# Side-chain swaps in an antibody Fv against a DUF2917 protein

The target was a DUF2917 domain-containing protein from *Caenimonas sedimenti*.

Target sequence: MLRPMESINVKPNVTRWFAVNLAEGATEELPPAEGRMVVHCRTGALWITHDGDPRDVILDENESYLVDRRDRMMVHALRGSGLEIEVGAG

Starting Fv, each chain numbered sequentially: VH: QVQLKESGPDLVQPSQTLSLTCTVSGFSLTSRAVHWVRQPPGKGLEWVGTLFIDGKTSYNSALKSRLSISRDTSKNQVFLKLSSLETEDTAMYYCTRSSANTEYYTKMLYWGQGTSVTVSS VL: DIQMTQTTSSLSASLGDRVTFSCRASQDIDGYLNWYQQKPDGTVKLLIFYASSLQSGVPSRFSGSGSGTDYSLTIANLEQEDFATYFCQQWSDNTATFGSGTKLEIK

All structures and binding outcomes here were predicted by computation, and none was measured in an assay.

## Candidate 1

Three swaps were combined: heavy arginine 32 to histidine, heavy asparagine 101 to aspartate and light serine 53 to histidine. Heavy Arg32 had formed salt bridges with target Asp60 and Glu63, heavy Asn101 had hydrogen-bonded to the backbone of target Asp56 and Ile58, and light Ser53 to target Arg36 and Glu86.

The candidate ranked far worse than the parent, the starting Fv. No reliable pose emerged, and the blame could not be divided.

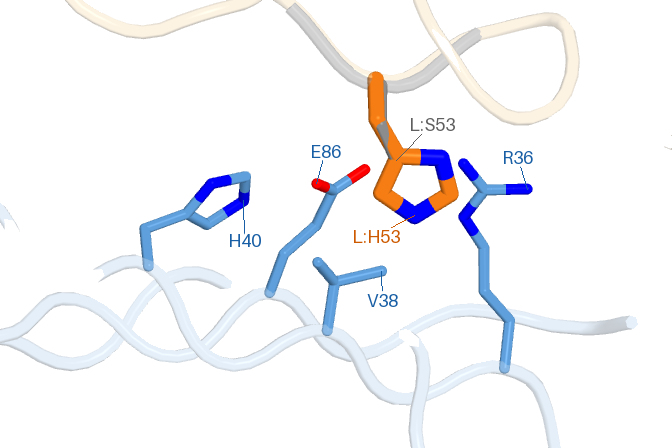
Light serine 53 to histidine, overlaid on the parent's pose near target Arg36 and Glu86, with the old side chain gray, the new one orange and target residues blue. Each close-up shows one of several predicted models, with close polar atoms joined by dashes; the text follows the consensus of the predictions, so the two can differ.

## Candidate 2

The swap was heavy tyrosine 104 to tryptophan, in CDR-H3, where the tyrosine had only grazed target Arg55 and Asp68.

The prediction was essentially unchanged, and the parent stayed. The indole packed against target Leu66 and Asp68 and hydrogen-bonded to the latter, while a bond to the target Ser64 backbone passed from heavy Ser99 to heavy Lys107. The added contact brought no evident benefit.

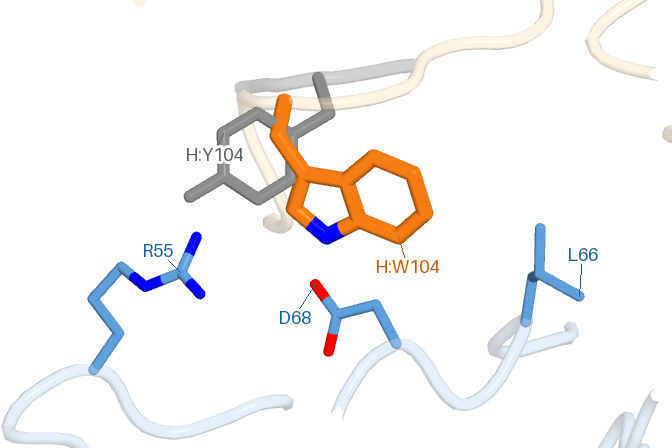
Heavy tyrosine 104 to tryptophan, with target Arg55, Leu66 and Asp68.

## Candidate 3

This candidate joined heavy arginine 97 to tyrosine, light phenylalanine 49 to proline and light tyrosine 50 to glycine. The arginine had paired with target Glu63. The two rings had rested on target Arg36, Val38, His40, Ser64 and Leu66.

It came out far behind in the prediction, without a trustworthy pose. Removing a salt bridge and a broad aromatic surface together probably left too little interface.

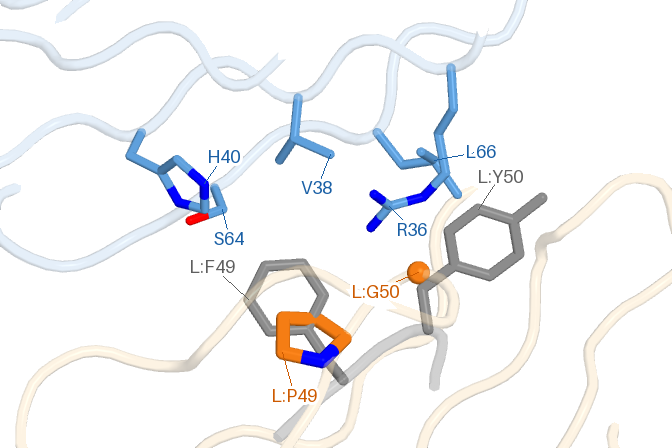
Light phenylalanine 49 to proline and tyrosine 50 to glycine, with target Arg36, Val38, His40, Ser64 and Leu66.

## Candidate 4

The swaps were heavy arginine 97 to histidine, heavy asparagine 101 to tyrosine and light serine 53 to valine. The old residues had bonded, respectively, to target Glu63, the backbone of target Asp56 and Ile58, and target Arg36 and Glu86.

The set was expected to hurt badly, and its placement was uncertain. Histidine is short and mostly neutral, tyrosine lacks an amide and valine lacks a hydroxyl, so any could have contributed.

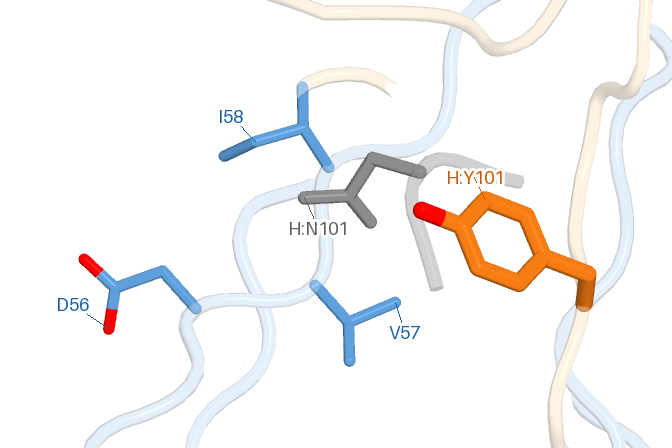
Heavy asparagine 101 to tyrosine, overlaid on the parent's pose beside target Asp56, Val57 and Ile58.

## Candidate 5

Light serine 53 to arginine was tested alone. This CDR-L2 serine had hydrogen-bonded to both target Arg36 and Glu86.

By the score, the candidate was far inferior, and no dependable pose was found. The site probably suited a small hydroxyl, which can both donate and accept hydrogen bonds. Arginine may also have crowded or repelled target Arg36.

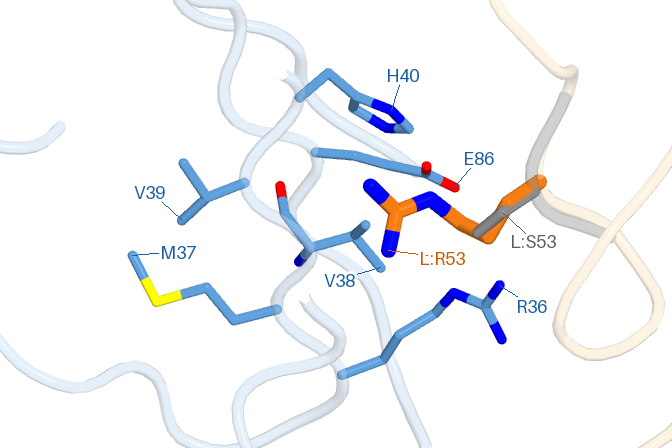
Light serine 53 to arginine, overlaid on the parent's pose near target Arg36, Val38, His40 and Glu86.

## Candidate 6

Heavy tyrosine 104 to glycine removed the ring that had brushed target Arg55 and Asp68.

The candidate ranked level with the parent and was not kept. Glycine made no lasting contact, while heavy Lys107 again bonded to the target Ser64 backbone. With tryptophan and glycine both tolerated, this position appeared to contribute little.

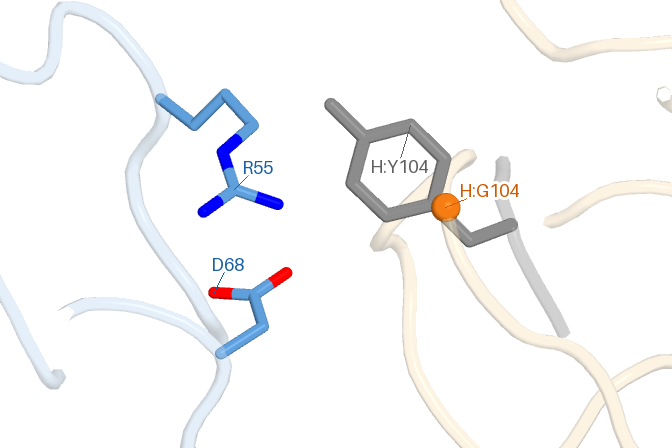
Heavy tyrosine 104 to glycine, with target Arg55 and Asp68.

## Candidate 7

Three heavy CDR-H3 swaps came together: serine 99 to asparagine, alanine 100 to glycine and threonine 102 to aspartate. The serine had bonded to the target Ser64 backbone, the alanine had skimmed target Leu59 and Ser64, and the threonine had packed against target Val57.

The candidate came out ahead in the prediction and became the parent. Heavy Asn99 kept the backbone bond and added packing on target Glu63, while heavy Gly100 made only slight contact. Heavy Asp102 formed a salt bridge with target Arg55, though close to the like charge of target Asp68. Light Ser52 gained a bond to target Arg36. The loop may have fitted more closely, but no swap could be credited alone.

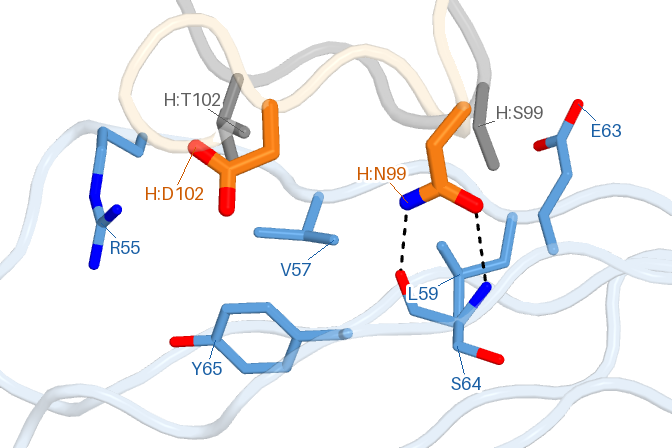
Heavy threonine 102 to aspartate and serine 99 to asparagine, with target Arg55, Val57, Glu63 and Ser64.

## Candidate 8

The swap was heavy lysine 107 to isoleucine, at a CDR-H3 position that had scarcely reached target Ser64.

It was expected to help greatly and was carried forward. The isoleucine only brushed target Leu66, though light Phe49 now packed against that leucine. These contacts hardly explained so large a gain. Possibly a nonpolar side chain settled the loop or avoided burying a charge.

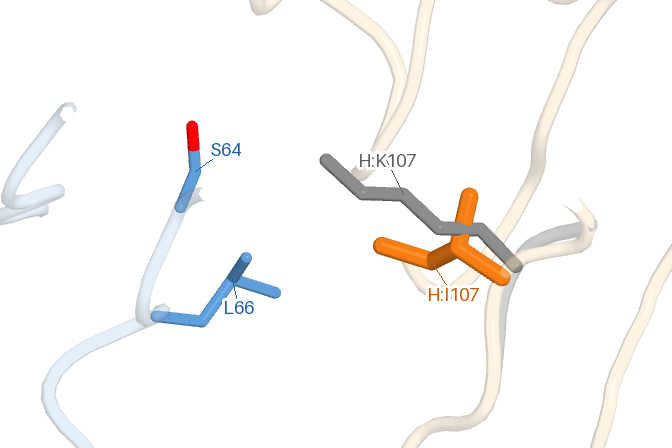
Heavy lysine 107 to isoleucine, with target Ser64 and Leu66.

## Candidate 9

Light tyrosine 32 to lysine replaced a CDR-L1 ring that had lain against target Leu66.

The candidate ranked worse. Lysine found no steady partner, light Phe49 lost its packing on target Val38 and Leu66, and light Tyr50 lost its packing on target Arg36. The ring had probably supported this aromatic cluster in a way a flexible, charged chain could not.

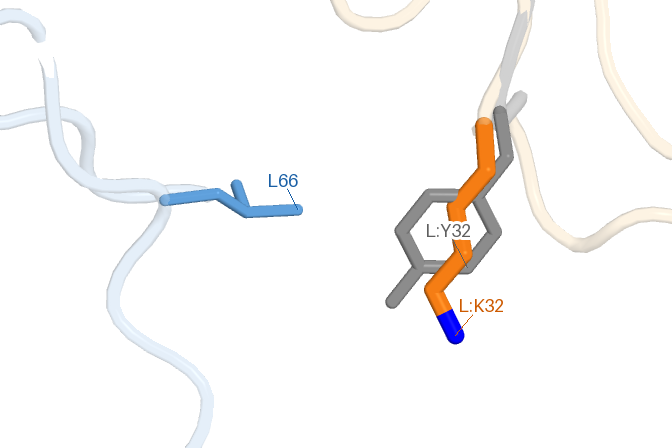
Light tyrosine 32 to lysine, with target Leu66.

## Candidate 10

The heavy chain received serine 28 to tyrosine, asparagine 101 to glycine and aspartate 102 to threonine. The serine had made no steady contact, the asparagine had bonded to the backbone of target Asp56 and Ile58, and the aspartate had paired with target Arg55.

The result was inferior by the score. Heavy Tyr28 stayed clear of the target, heavy Gly101 only skimmed it, and heavy Thr102 packed on target Arg55 without a salt bridge. The lost polar bonds were a plausible, unseparated cause.

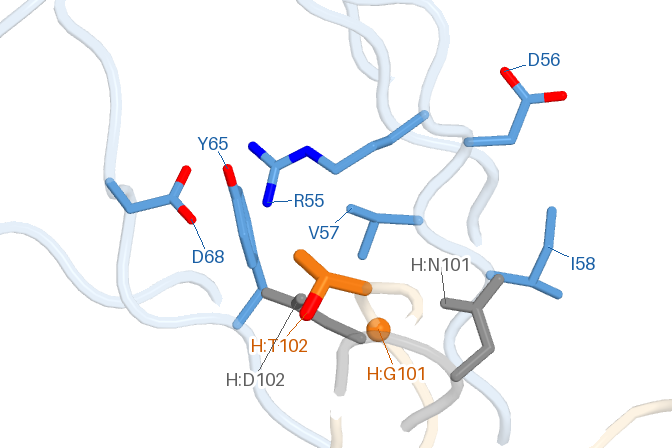
Heavy asparagine 101 to glycine and aspartate 102 to threonine, with target Arg55, Asp56, Val57 and Ile58.

## Candidate 11

The swaps, all heavy, were arginine 32 to glutamate, aspartate 102 to glutamate and tyrosine 110 to phenylalanine. The arginine had paired with target Asp60 and Glu63 and the aspartate with target Arg55. The tyrosine had grazed target Glu61 and Asn62.

The prediction put this candidate far behind, with no credible pose. Reversing a charge beside two target carboxylates was the likeliest cause, though it was not tested alone.

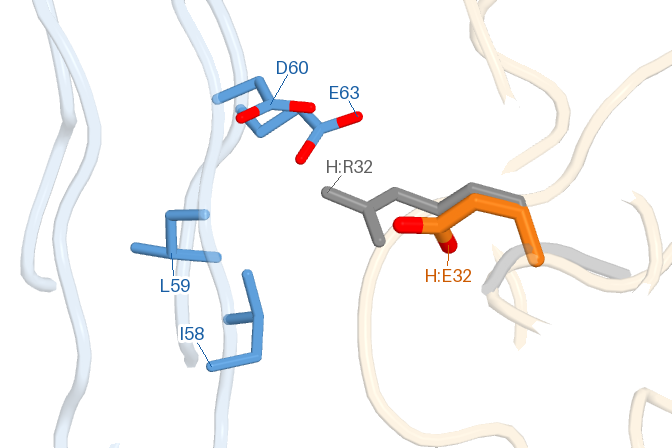
Heavy arginine 32 to glutamate, overlaid on the parent's pose near target Ile58, Asp60 and Glu63.

## Candidate 12

Heavy asparagine 99 to threonine accompanied light tyrosine 32 to tryptophan and light serine 53 to proline. The asparagine had contacted target Glu63 and Ser64, the tyrosine target Leu66, and the serine target Arg36 and Glu86.

The combination ranked far worse. Heavy Thr99 kept the backbone bond but lost the packing on target Glu63, and light Trp32 still covered target Leu66. Light Pro53 touched target Glu86 but made neither of serine's hydrogen bonds, a loss that may have mattered most.

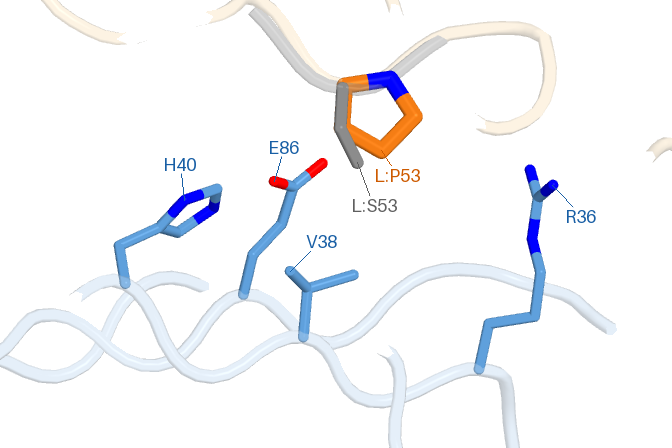
Light serine 53 to proline, with target Arg36, Val38, His40 and Glu86.

## Candidate 13

This candidate carried heavy arginine 32 to tryptophan, heavy isoleucine 107 to serine and light serine 53 to valine. The arginine had bonded to target Ile58, Asp60 and Glu63, the isoleucine had brushed target Leu66, and the serine had bonded to target Arg36 and Glu86.

Predicted binding fell far behind the parent's, and the pose was unreliable. Each swap was suspect, since together they removed a positive charge, a favored nonpolar group and a bonding hydroxyl.

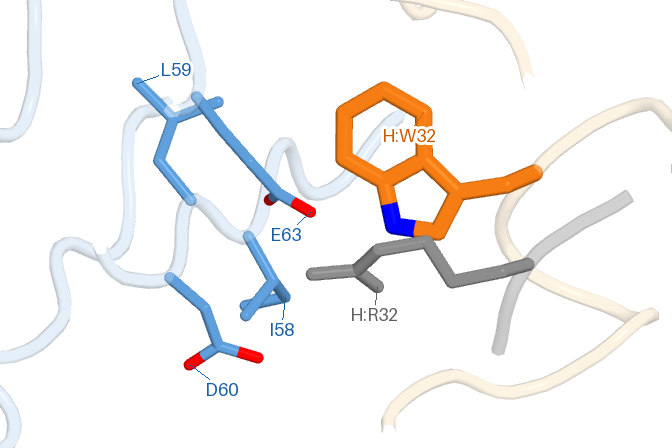
Heavy arginine 32 to tryptophan, with target Ile58, Leu59, Asp60 and Glu63.

## Candidate 14

Heavy asparagine 101 to phenylalanine was the only swap. The asparagine had bonded to the backbone of target Asp56 and Ile58 and packed on target Val57 and Ile58.

It was expected to hurt severely. The ring only grazed those residues, and light Phe49 lost its packing on target Leu66. Despite the nonpolar neighbors, this site apparently needed a compact amide to satisfy the target's backbone.

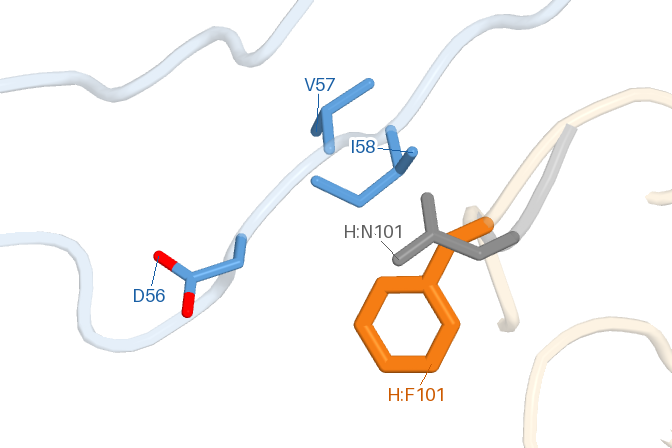
Heavy asparagine 101 to phenylalanine, with target Asp56, Val57 and Ile58.

## Candidate 15

Heavy arginine 97 to serine shortened the CDR-H3 residue that had formed a salt bridge with target Glu63.

The candidate proved far inferior by the score. Serine made no steady contact, and the pose shifted. Heavy Asn101 let go of target Asp56 and Val57 and met target Tyr65 and Leu66. The salt bridge had probably held the loop in register.

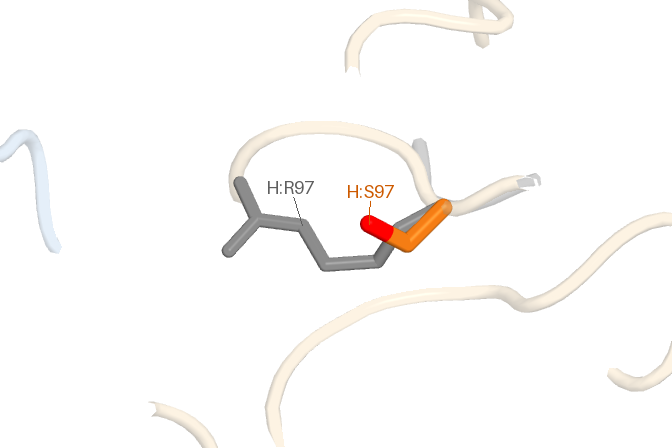
Heavy arginine 97 to serine, with the parent overlaid on the new pose and no target residue near enough to draw.

## Candidate 16

The swaps were heavy arginine 32 to valine, light leucine 54 to histidine and light serine 56 to tyrosine. The arginine had paired with target Asp60 and Glu63, and the leucine had skimmed target His40. The serine had bonded to target Arg42 and packed on target Asn62.

This set ranked far worse and could not be placed with confidence. Lost salt bridges or crowding by the tyrosine could each have been responsible.

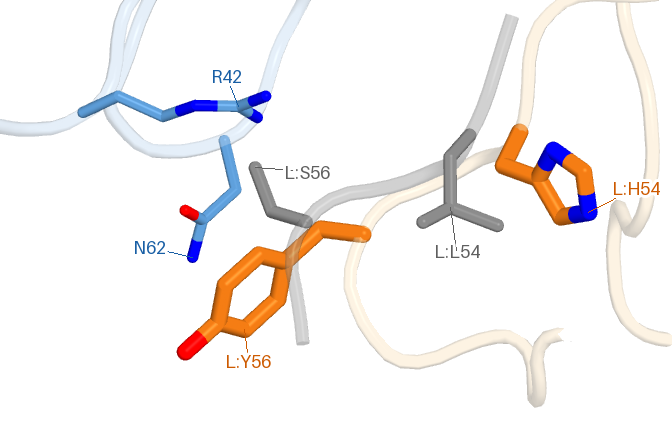
Light serine 56 to tyrosine and leucine 54 to histidine, with target Arg42 and Asn62.

## Candidate 17

Heavy aspartate 102 to isoleucine came with light glycine 31 to asparagine and light alanine 96 to leucine. The aspartate had paired with target Arg55 while lying near target Asp68. Neither light residue had steadily touched the target.

The candidate was superior by the score and became the parent. Heavy Ile102 packed against target Val57 and Tyr65, light Asn31 grazed target Arg36, and light Leu96 made no lasting contact. Light Tyr50 gained packing on target Val38, and light Trp91 replaced light Tyr32 against target Leu66. Nonpolar packing and relief from repulsion may have outweighed the lost salt bridge, but the light swaps could also have helped.

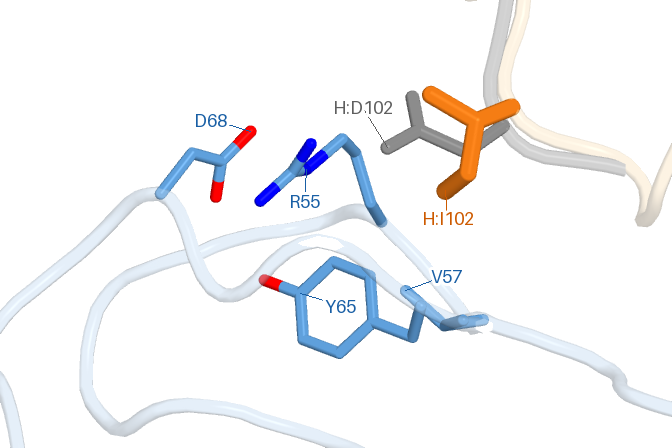
Heavy aspartate 102 to isoleucine, with target Arg55, Val57, Tyr65 and Asp68.

## Candidate 18

The swap was heavy tyrosine 105 to asparagine. The tyrosine had packed on target Leu66 and hydrogen-bonded to target Asp68.

The prediction showed no real change, so the parent was retained. Asparagine only brushed target Ser64 and Leu66, but heavy Ile107 now packed against the leucine, perhaps compensating.

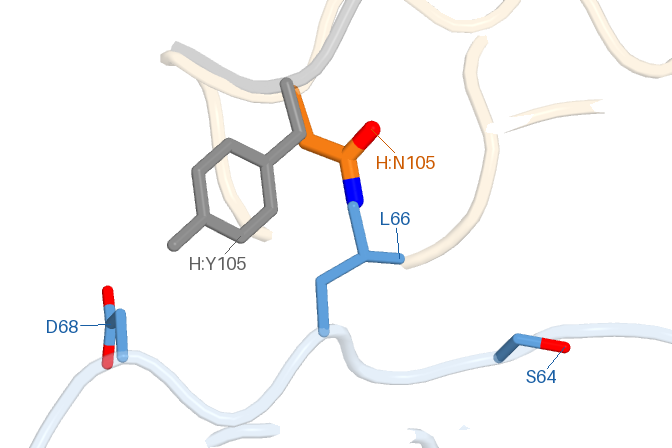
Heavy tyrosine 105 to asparagine, with target Ser64, Leu66 and Asp68.

## The resulting design

Candidate 17 was the best overall, ranking far better than the start with a confidently predicted interface. It differed from the start by heavy Asn99, Gly100, Ile102 and Ile107, and light Asn31 and Leu96.

Final sequence: VH: QVQLKESGPDLVQPSQTLSLTCTVSGFSLTSRAVHWVRQPPGKGLEWVGTLFIDGKTSYNSALKSRLSISRDTSKNQVFLKLSSLETEDTAMYYCTRSNGNIEYYTIMLYWGQGTSVTVSS VL: DIQMTQTTSSLSASLGDRVTFSCRASQDIDNYLNWYQQKPDGTVKLLIFYASSLQSGVPSRFSGSGSGTDYSLTIANLEQEDFATYFCQQWSDNTLTFGSGTKLEIK

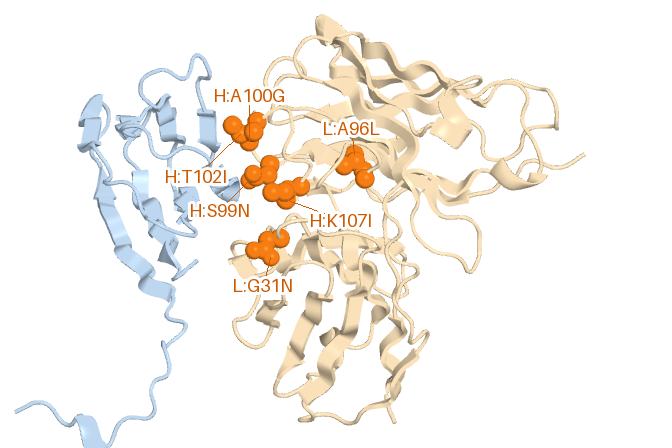
The final complex, with the target pale blue, the binder pale orange and side chains differing from the start as orange spheres.

## What the target wants

The predictions favored positive charge facing target Asp60 and Glu63, supplied by heavy Arg32 and Arg97. They also favored compact polar side chains: heavy Asn101 and Asn99 against the target backbone, and light Ser53 between target Arg36 and Glu86. Single swaps supported heavy Arg97, heavy Asn101 and light Ser53, whereas heavy Arg32 and Asn99 were varied only in combinations.

Around target Val38 and Leu66, the predictions favored an aromatic cluster of light Tyr32, Phe49, Tyr50 and Trp91, with isoleucine nearby at heavy 107. Isoleucine at heavy 102 appeared to suit target Val57 and Tyr65, although its effect was never isolated. Heavy 104 and 105 tolerated the swaps tried.

The changes to avoid, by these predictions, were removing either arginine, giving up the hydrogen bonds of heavy Asn101 or light Ser53, and placing lysine at light 32 or heavy 107, near the nonpolar patch around target Leu66.